The binder covers a mostly loop-built surface on a YtkA-like domain-containing protein from an unclassified Bradyrhizobium. Methionines and histidines make up much of this patch, with acidic side chains alongside, and the binder's first two helices lie against it.

Target sequence: MRTIVCMLVAVAALTAGYPQAAHGQVRAKAAVTCVSAGQVLEYDCTIRLANARSGEPLSGLTVSVGADMPSMPGMHNVRAVKATEQAEKGAYKVRLELEMHGDWAVQIDLRGAVRDRVISMLRFEEADVTDVKPSSGRRGH

Starting design, a 79-residue minibinder: DIEELLEYVERLYREFRKIPPIKVKGLLRRLIRRLREPPELRRAAEDFERAVAEAESEEDVERILRRILEKLREVRRRQ

Backbone model:
Amino acid sequence: MRTIVCMLVAVAALTAGYPQAAHGQVRAKAAVTCVSAGQVLEYDCTIRLANARSGEPLSGLTVSVGADMPSMPGMHNVRAVKATEQAEKGAYKVRLELEMHGDWAVQIDLRGAVRDRVISMLRFEEADVTDVKPSSGRRGH
Amino acid sequence: DIEELLEYVERLYREFRKIPPIKVKGLLRRLIRRLREPPELRRAAEDFERAVAEAESEEDVERILRRILEKLREVRRRQ
């Protein structure tokens, strides 16, 4: 009986060190704000990245930003561009060049301590950029 | 599908003058490639491709887009 008790204690200690699953990978959330850059179809965007669970700002990431029109997938040549980290923690800036106005899926790829992909749906007009609800934007019939 | 193409081309028709001309011609070529996919548009897409290759002016582009819109509206009516 004494030997069995010692074995159970040792097993418990080993399981305490297990890196398991308790370690869900960090997921990011993004808040994206864009303004006209003063040239047609050019926008200066600020991306604020945070840990989706804790809300802590995510600094030091490599952030690549692309875009596609969901209404016409693969139709456009918007090359992904690397965003520049700002002094504000979790803030990154990028200049986007789009091919026309309308609804775009802004695609934010994260590398480094966090590996994730975040999609922001935005409506780009000449003067205004606004959030768009996902899905359904089809008018008509 | 035809509705998505129609909505896209209607937007392009309204806004192409705001797009740098070199980008518009690239958009037109990609659009015509997409138009070849539905069988009911394939022959018209061949005609549009020739027109884009010959286009030199803003008026040429506007005329091509108008022809594409007319064809798409025709096809929609038959569905």

All structures and outcomes here come from computation, and none has been measured at the bench.

At the start, binder Tyr8 on helix 1 sits among target Met72, Met75, His76 and Met100, while binder Arg30 on helix 2 spans target Met75 and Glu99. Each candidate is made from, and compared with, the best design so far, called the reference.

## Candidate 1: positions 8 and 12

With Tyr8→Phe + Leu12→Phe, predicted binding suffers. Binder Phe8 keeps the tyrosine's neighbours and adds target Met69, but without a hydroxyl it loses the hydrogen bond to target His76. Binder position 12, also on helix 1, only grazes target Met100 with either side chain. The lost bond is the likelier cause, although the two changes are not separated.

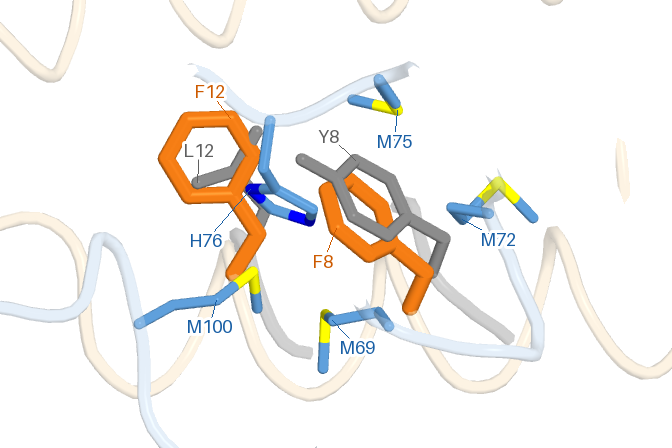
Tyr8→Phe + Leu12→Phe, with old side chains in gray, new ones in orange, and target Met69, Met72, Met75, His76 and Met100 in blue. Only one of the repeated predictions is pictured each time, with dashes for its possible hydrogen bonds; the text follows the consensus of the predictions, so the two can differ.

## Candidate 2: positions 8 and 11

Tyr8→Leu + Arg11→Met is a large loss for predicted binding. The binder can no longer be placed reliably, so there are no new contacts to read. Leucine lacks the ring and hydroxyl that engage the target's methionines and His76, and methionine removes a positive charge beside target Met100 and His101. Either change could be responsible.

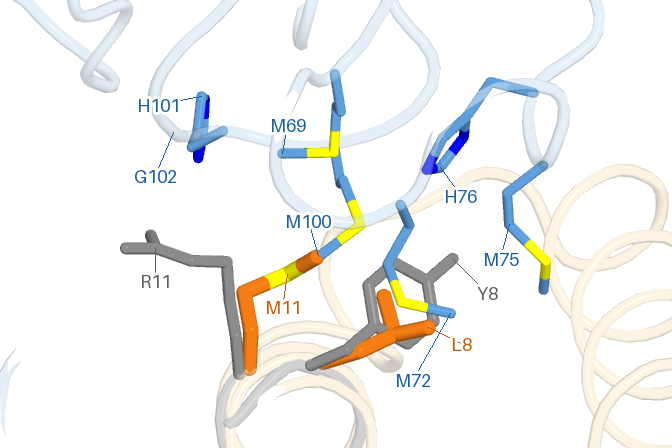
Tyr8→Leu + Arg11→Met laid onto the reference pose, near target Met72, Met75, His76, Met100 and His101.

## Candidate 3: position 11

Following Arg11→Lys, the target is expected to be bound better than by the reference. The arginine lies against target Met100 and His101; the lysine stays on Met100 and donates a hydrogen bond to the His101 backbone. Its shorter side chain may put the charged tip at a more suitable distance.

Elsewhere, binder Arg34 gains contact with target Met75, while binder Glu15 loses its hydrogen bond and packing with target His101, and binder Lys18 its salt bridge to target Glu126. The exchange is apparently worthwhile, and Lys11 is carried forward.

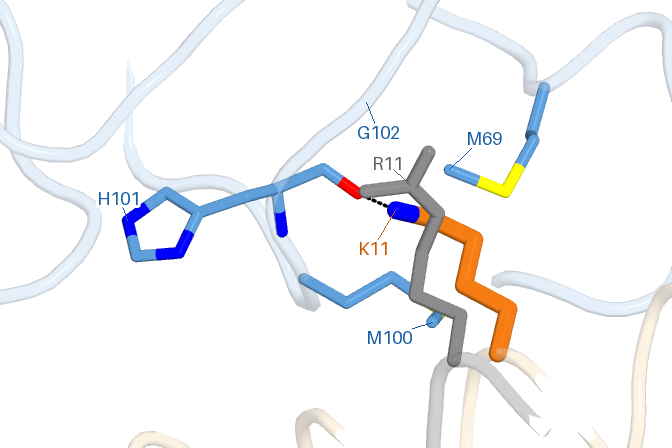
Arg11→Lys beside target Met69, Met100, His101 and Gly102.

## Candidate 4: position 12

For Leu12→Lys, modelled binding suffers badly, and no dependable complex emerges. Binder Leu12 only brushes target Met100, so its contacts do not explain the size of the drop. Perhaps a charge is costly so near the hydrophobic patch, or the leucine helps hold the binder's helices together.

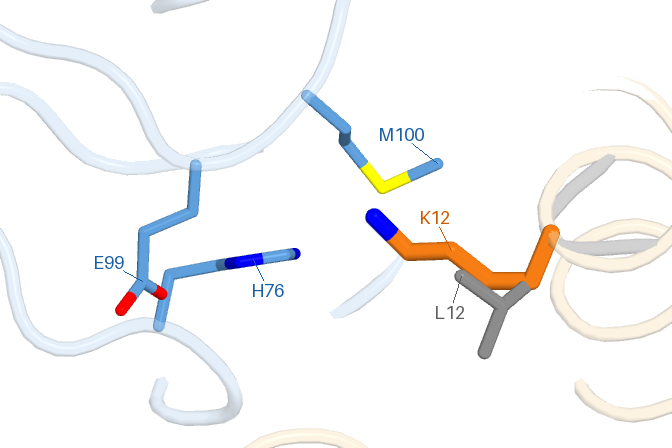
Leu12→Lys superimposed on the reference pose, with target His76, Glu99 and Met100.

## Candidate 5: position 18

Lys18→Arg is predicted to be binding-neutral. On helix 1, the lysine skims target Val40, Leu41 and His101, and the arginine is just as loosely associated with target Val40, His101 and Glu126. Binder Lys11 picks up target Met69 without evident benefit. Swapping one positive side chain for another at this rim seems to matter little, and the reference keeps Lys18.

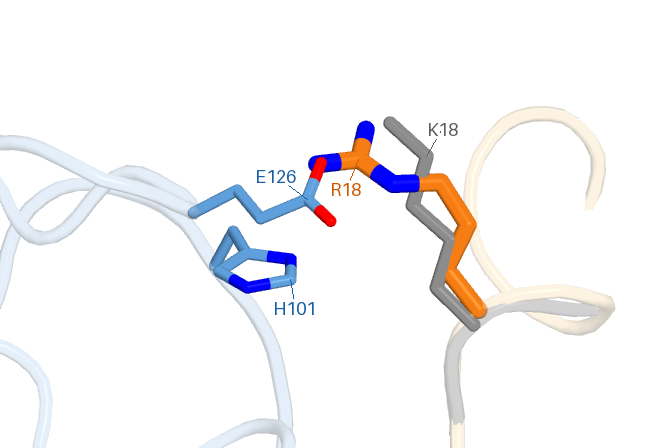
Lys18→Arg with target His101 and Glu126.

## Candidate 6: positions 15 and 30

After Glu15→Asp + Arg30→Ile, the target is predicted to be bound far worse than by the reference, and the binder's placement becomes uncertain. In the reference, binder Glu15 hardly reaches target His101. Binder Arg30, by contrast, lies along target Met75, hydrogen-bonds to its backbone and forms a salt bridge with target Glu99. Isoleucine can make neither polar interaction, so suspicion falls on position 30, though this pair cannot settle it.

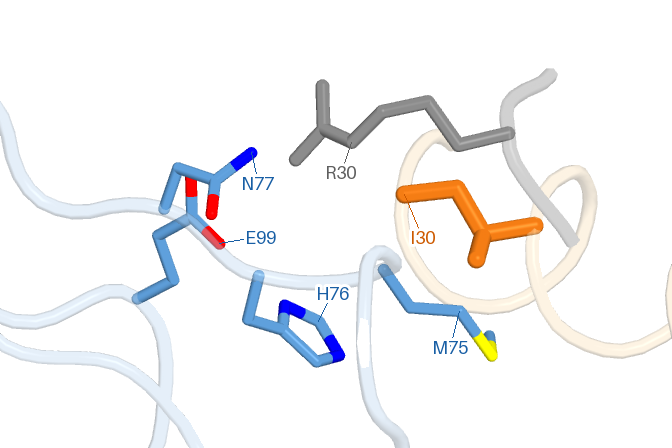
Arg30→Ile beside target Met75, His76, Asn77 and Glu99.

## Candidate 7: positions 15 and 27

With Glu15→Asp + Leu27→Ile, computed binding improves. The shorter Asp15 makes no consistent contact with the target. On helix 2, the reference's Leu27 rests against target His76, whereas Ile27 touches both His76 and Glu99. Branching closer to the backbone may fill this spot better, but neither change is tested alone, so the credit belongs to the pair. Both enter the reference.

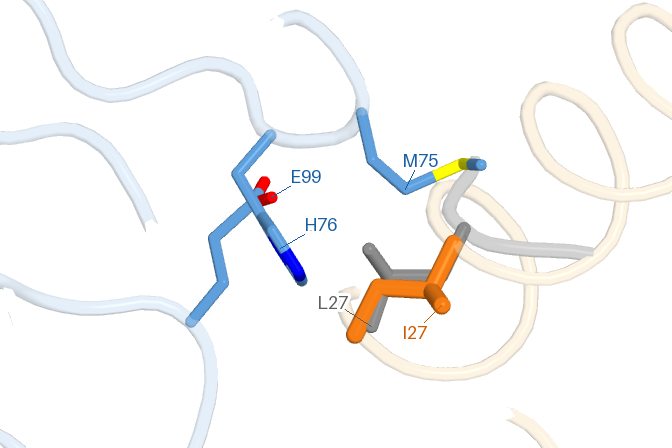
Leu27→Ile with target Met75, His76 and Glu99.

## Candidate 8: position 11

Lys11→Met is a loss for predicted binding. Methionine keeps the contact with target Met100 and adds target Met69, but its side chain cannot donate the hydrogen bond to the backbone of target His101. Even on a methionine-rich surface, extra hydrophobic contact does not appear to repay a well-placed polar bond. Lys11 stays.

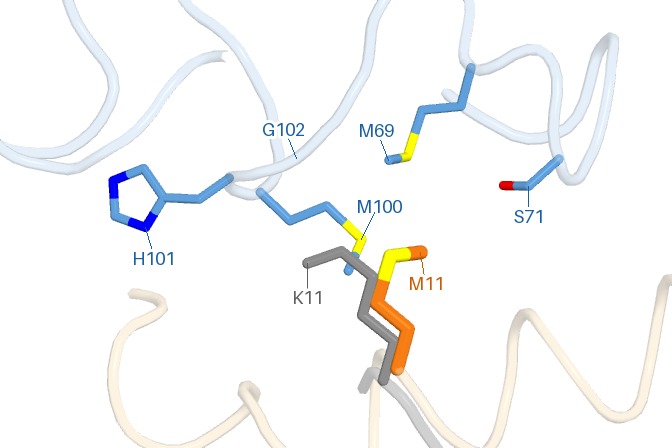
Lys11→Met among target Met69, Ser71, Met100, His101 and Gly102.

## Candidate 9: position 4

Following Glu4→Arg, the modelled design binds the target better than the reference does. Near the start of helix 1, the glutamate scarcely meets target Met72, while the longer arginine settles against target Ser71 and Met72. Binder Arg34 also gains a hydrogen bond to the backbone of target Pro73. No new salt bridge appears, so a closer fit around this loop is a more likely explanation than charge pairing. Arg4 is carried forward.

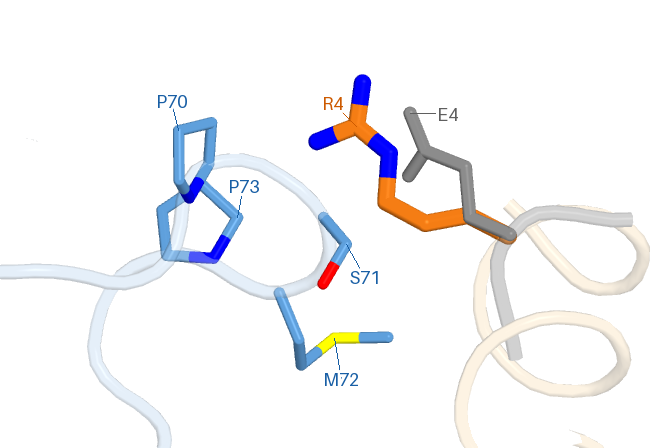
Glu4→Arg beside target Pro70, Ser71, Met72 and Pro73.

## Candidate 10: positions 5 and 11

In the case of Leu5→Phe + Lys11→Met, predicted binding suffers. On helix 1, Phe5 contacts target Met72 as the leucine does, and Met11 again trades the bond to target His101 for contact with target Met69. Packing is also lost between binder Lys23 and target Glu97, and between binder Leu31 and target Met75. Since Met11 is unfavorable alone, the phenylalanine's own effect is unclear. Neither is kept.

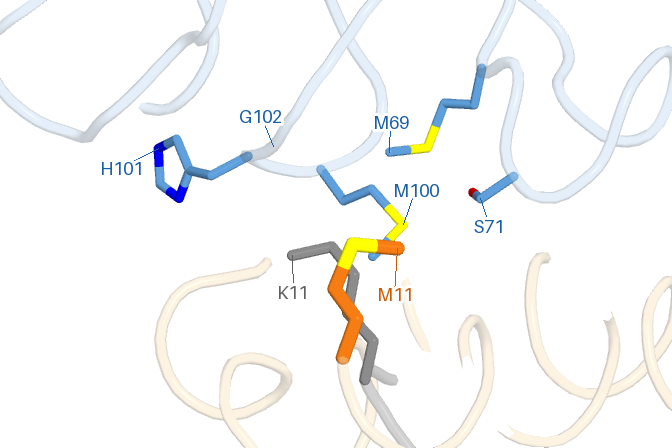
The Lys11→Met change of this pair, with target Met69, Met100 and His101.

## Candidate 11: position 8

Tyr8→Trp comes out as a loss for modelled binding. Tryptophan touches the same target residues, Met72, Met75, His76 and Met100, but makes no hydrogen bond to His76. That histidine also loses binder Ile27 and meets binder Arg30, suggesting that the bulkier ring rearranges its surroundings. As with phenylalanine, an aromatic ring seems enough to preserve docking without matching tyrosine, which stays.

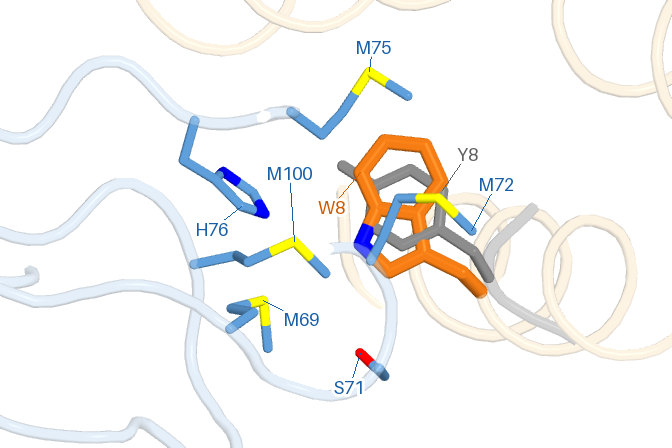
Tyr8→Trp among target Met69, Met72, Met75, His76 and Met100.

## Candidate 12: positions 5 and 23

After Leu5→Ala + Lys23→Glu, the target is expected to be held far more weakly than by the reference, with no trustworthy binding arrangement. Alanine removes most of the side chain covering target Met72. On helix 2, binder Lys23 rests on target Glu97 and forms a salt bridge with it, so glutamate would bring like charges together. Lost packing, repulsion or both could account for the result.

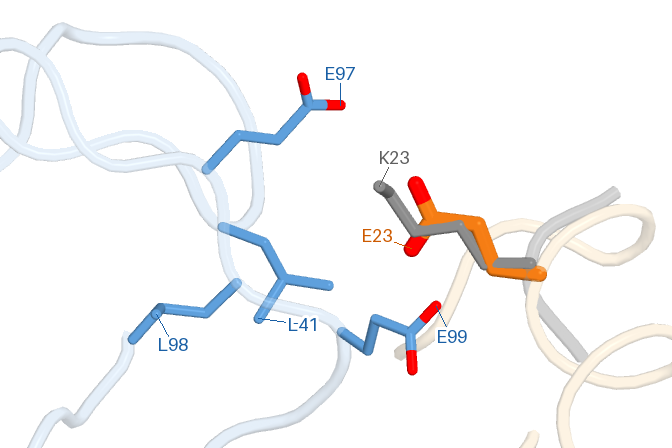
Lys23→Glu laid onto the reference pose, near target Leu41, Glu97, Leu98 and Glu99.

## Candidate 13: position 11

With Lys11→Met, now made alone in the reference containing Arg4, computed binding suffers. Methionine once more lies against target Met69 and Met100 and gives up the backbone bond to target His101. The same result in a second background strengthens the inference that the lysine's amino group matters.

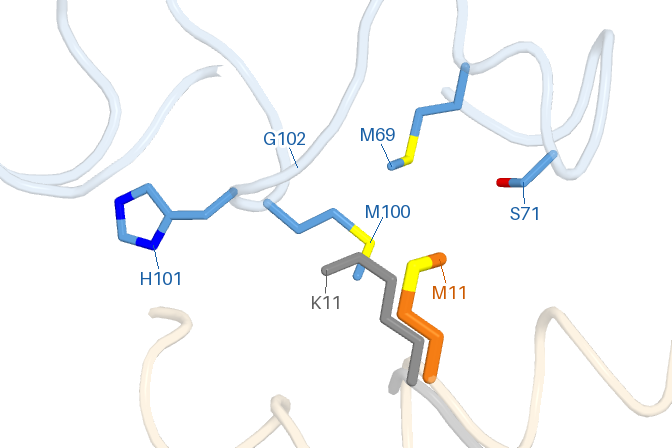
Lys11→Met with target Met69, Ser71, Met100, His101 and Gly102.

## Candidate 14: position 23

Lys23→Arg is a predicted loss for binding. The charge is conserved, but the partners differ: arginine leaves target Glu97, hydrogen-bonds to the backbone of target Leu98 and leans on target Glu99. These contacts apparently do not replace the salt bridge, for which lysine's reach and compact tip may be better suited. The reference keeps Lys23.

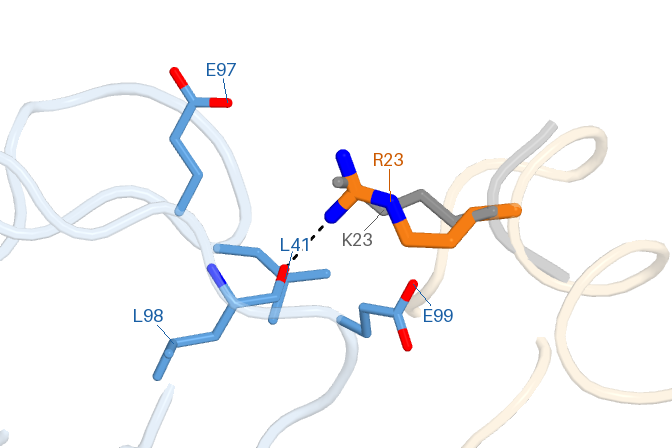
Lys23→Arg beside target Leu41, Glu97, Leu98 and Glu99.

## Candidate 15: position 30

Following Arg30→Ile, the target is predicted to be bound far worse than by the reference, and the binder finds no well-defined position. This isolates one change from candidate 6 and shows that it suffices for a large drop. A short hydrophobic side chain presumably cannot stand in for one that links the target's Met75 backbone to Glu99.

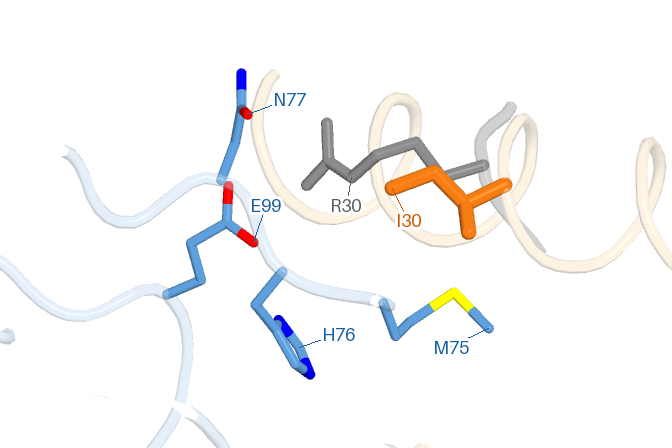
Arg30→Ile superimposed on the reference pose, with target Met75, His76, Asn77 and Glu99.

## Candidate 16: positions 8 and 34

For Tyr8→Arg + Arg34→Val, modelled binding suffers severely, leaving the complex too uncertain to interpret. Arginine at binder position 8 would put a charge among the target's methionines in place of a ring. Valine at position 34, on helix 2, cannot make the side-chain hydrogen bond to target Pro73 and may fall short of target Met75. Their shares of the loss cannot be separated.

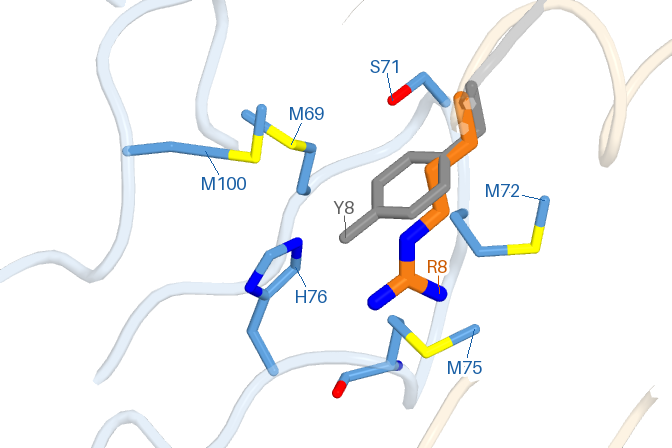
Tyr8→Arg laid onto the reference pose, among target Met69, Met72, Met75, His76 and Met100.

## Candidate 17: position 30

Arg30→Thr is a large loss for computed binding, again without a reliable placement. Threonine is polar, but it is uncharged and probably too short to span target Met75 and Glu99. Taken with isoleucine, it suggests that the site needs arginine's length, charge or both.

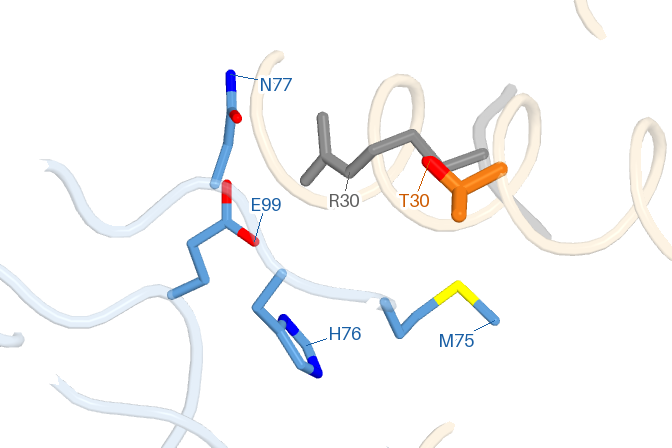
Arg30→Thr superimposed on the reference pose, near target Met75, His76, Asn77 and Glu99.

## What this target wants

The best design overall is candidate 9, which carries Glu4→Arg + Arg11→Lys + Glu15→Asp + Leu27→Ile. It is predicted to bind far better than the starting design, and its interface is modelled with confidence.

Final sequence: DIERLLEYVEKLYRDFRKIPPIKVKGILRRLIRRLREPPELRRAAEDFERAVAEAESEEDVERILRRILEKLREVRRRQ

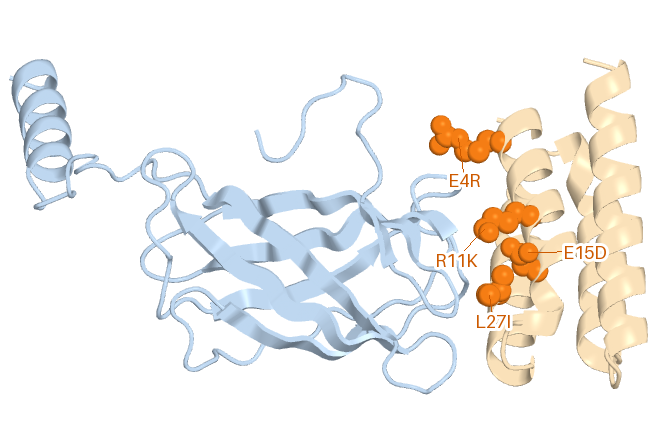
The whole final complex, with the target in pale blue, the binder in pale orange and side chains that differ from the start as orange spheres.

The predictions favor a binder that covers the target's methionines while making well-placed polar bonds, several of them to loop backbone. On helix 1, that means tyrosine at position 8, with its ring among the methionines and its hydroxyl at target His76; lysine at 11, for the backbone of target His101; and arginine at 4, along target Ser71 and Met72.

On helix 2, they favor arginine at 30, bridging target Met75 and Glu99, and lysine at 23, paired with target Glu97. Binder Ile27 is favored in combination with Asp15. Binder Leu5, Leu31 and Arg34 complete the cover over target Met72 to Met75, and binder Ile19 and Pro20 sit against target Leu41 and Val40 respectively, although none of these is tested alone.

The changes most disfavored on their own are a short side chain at binder position 30 and lysine at 12. The predictions also argue against trading the hydrogen bonds at 8 or 11 for hydrophobic contact, and against treating lysine and arginine as interchangeable: lysine does better at 11 and 23, and the two tie only at the peripheral position 18.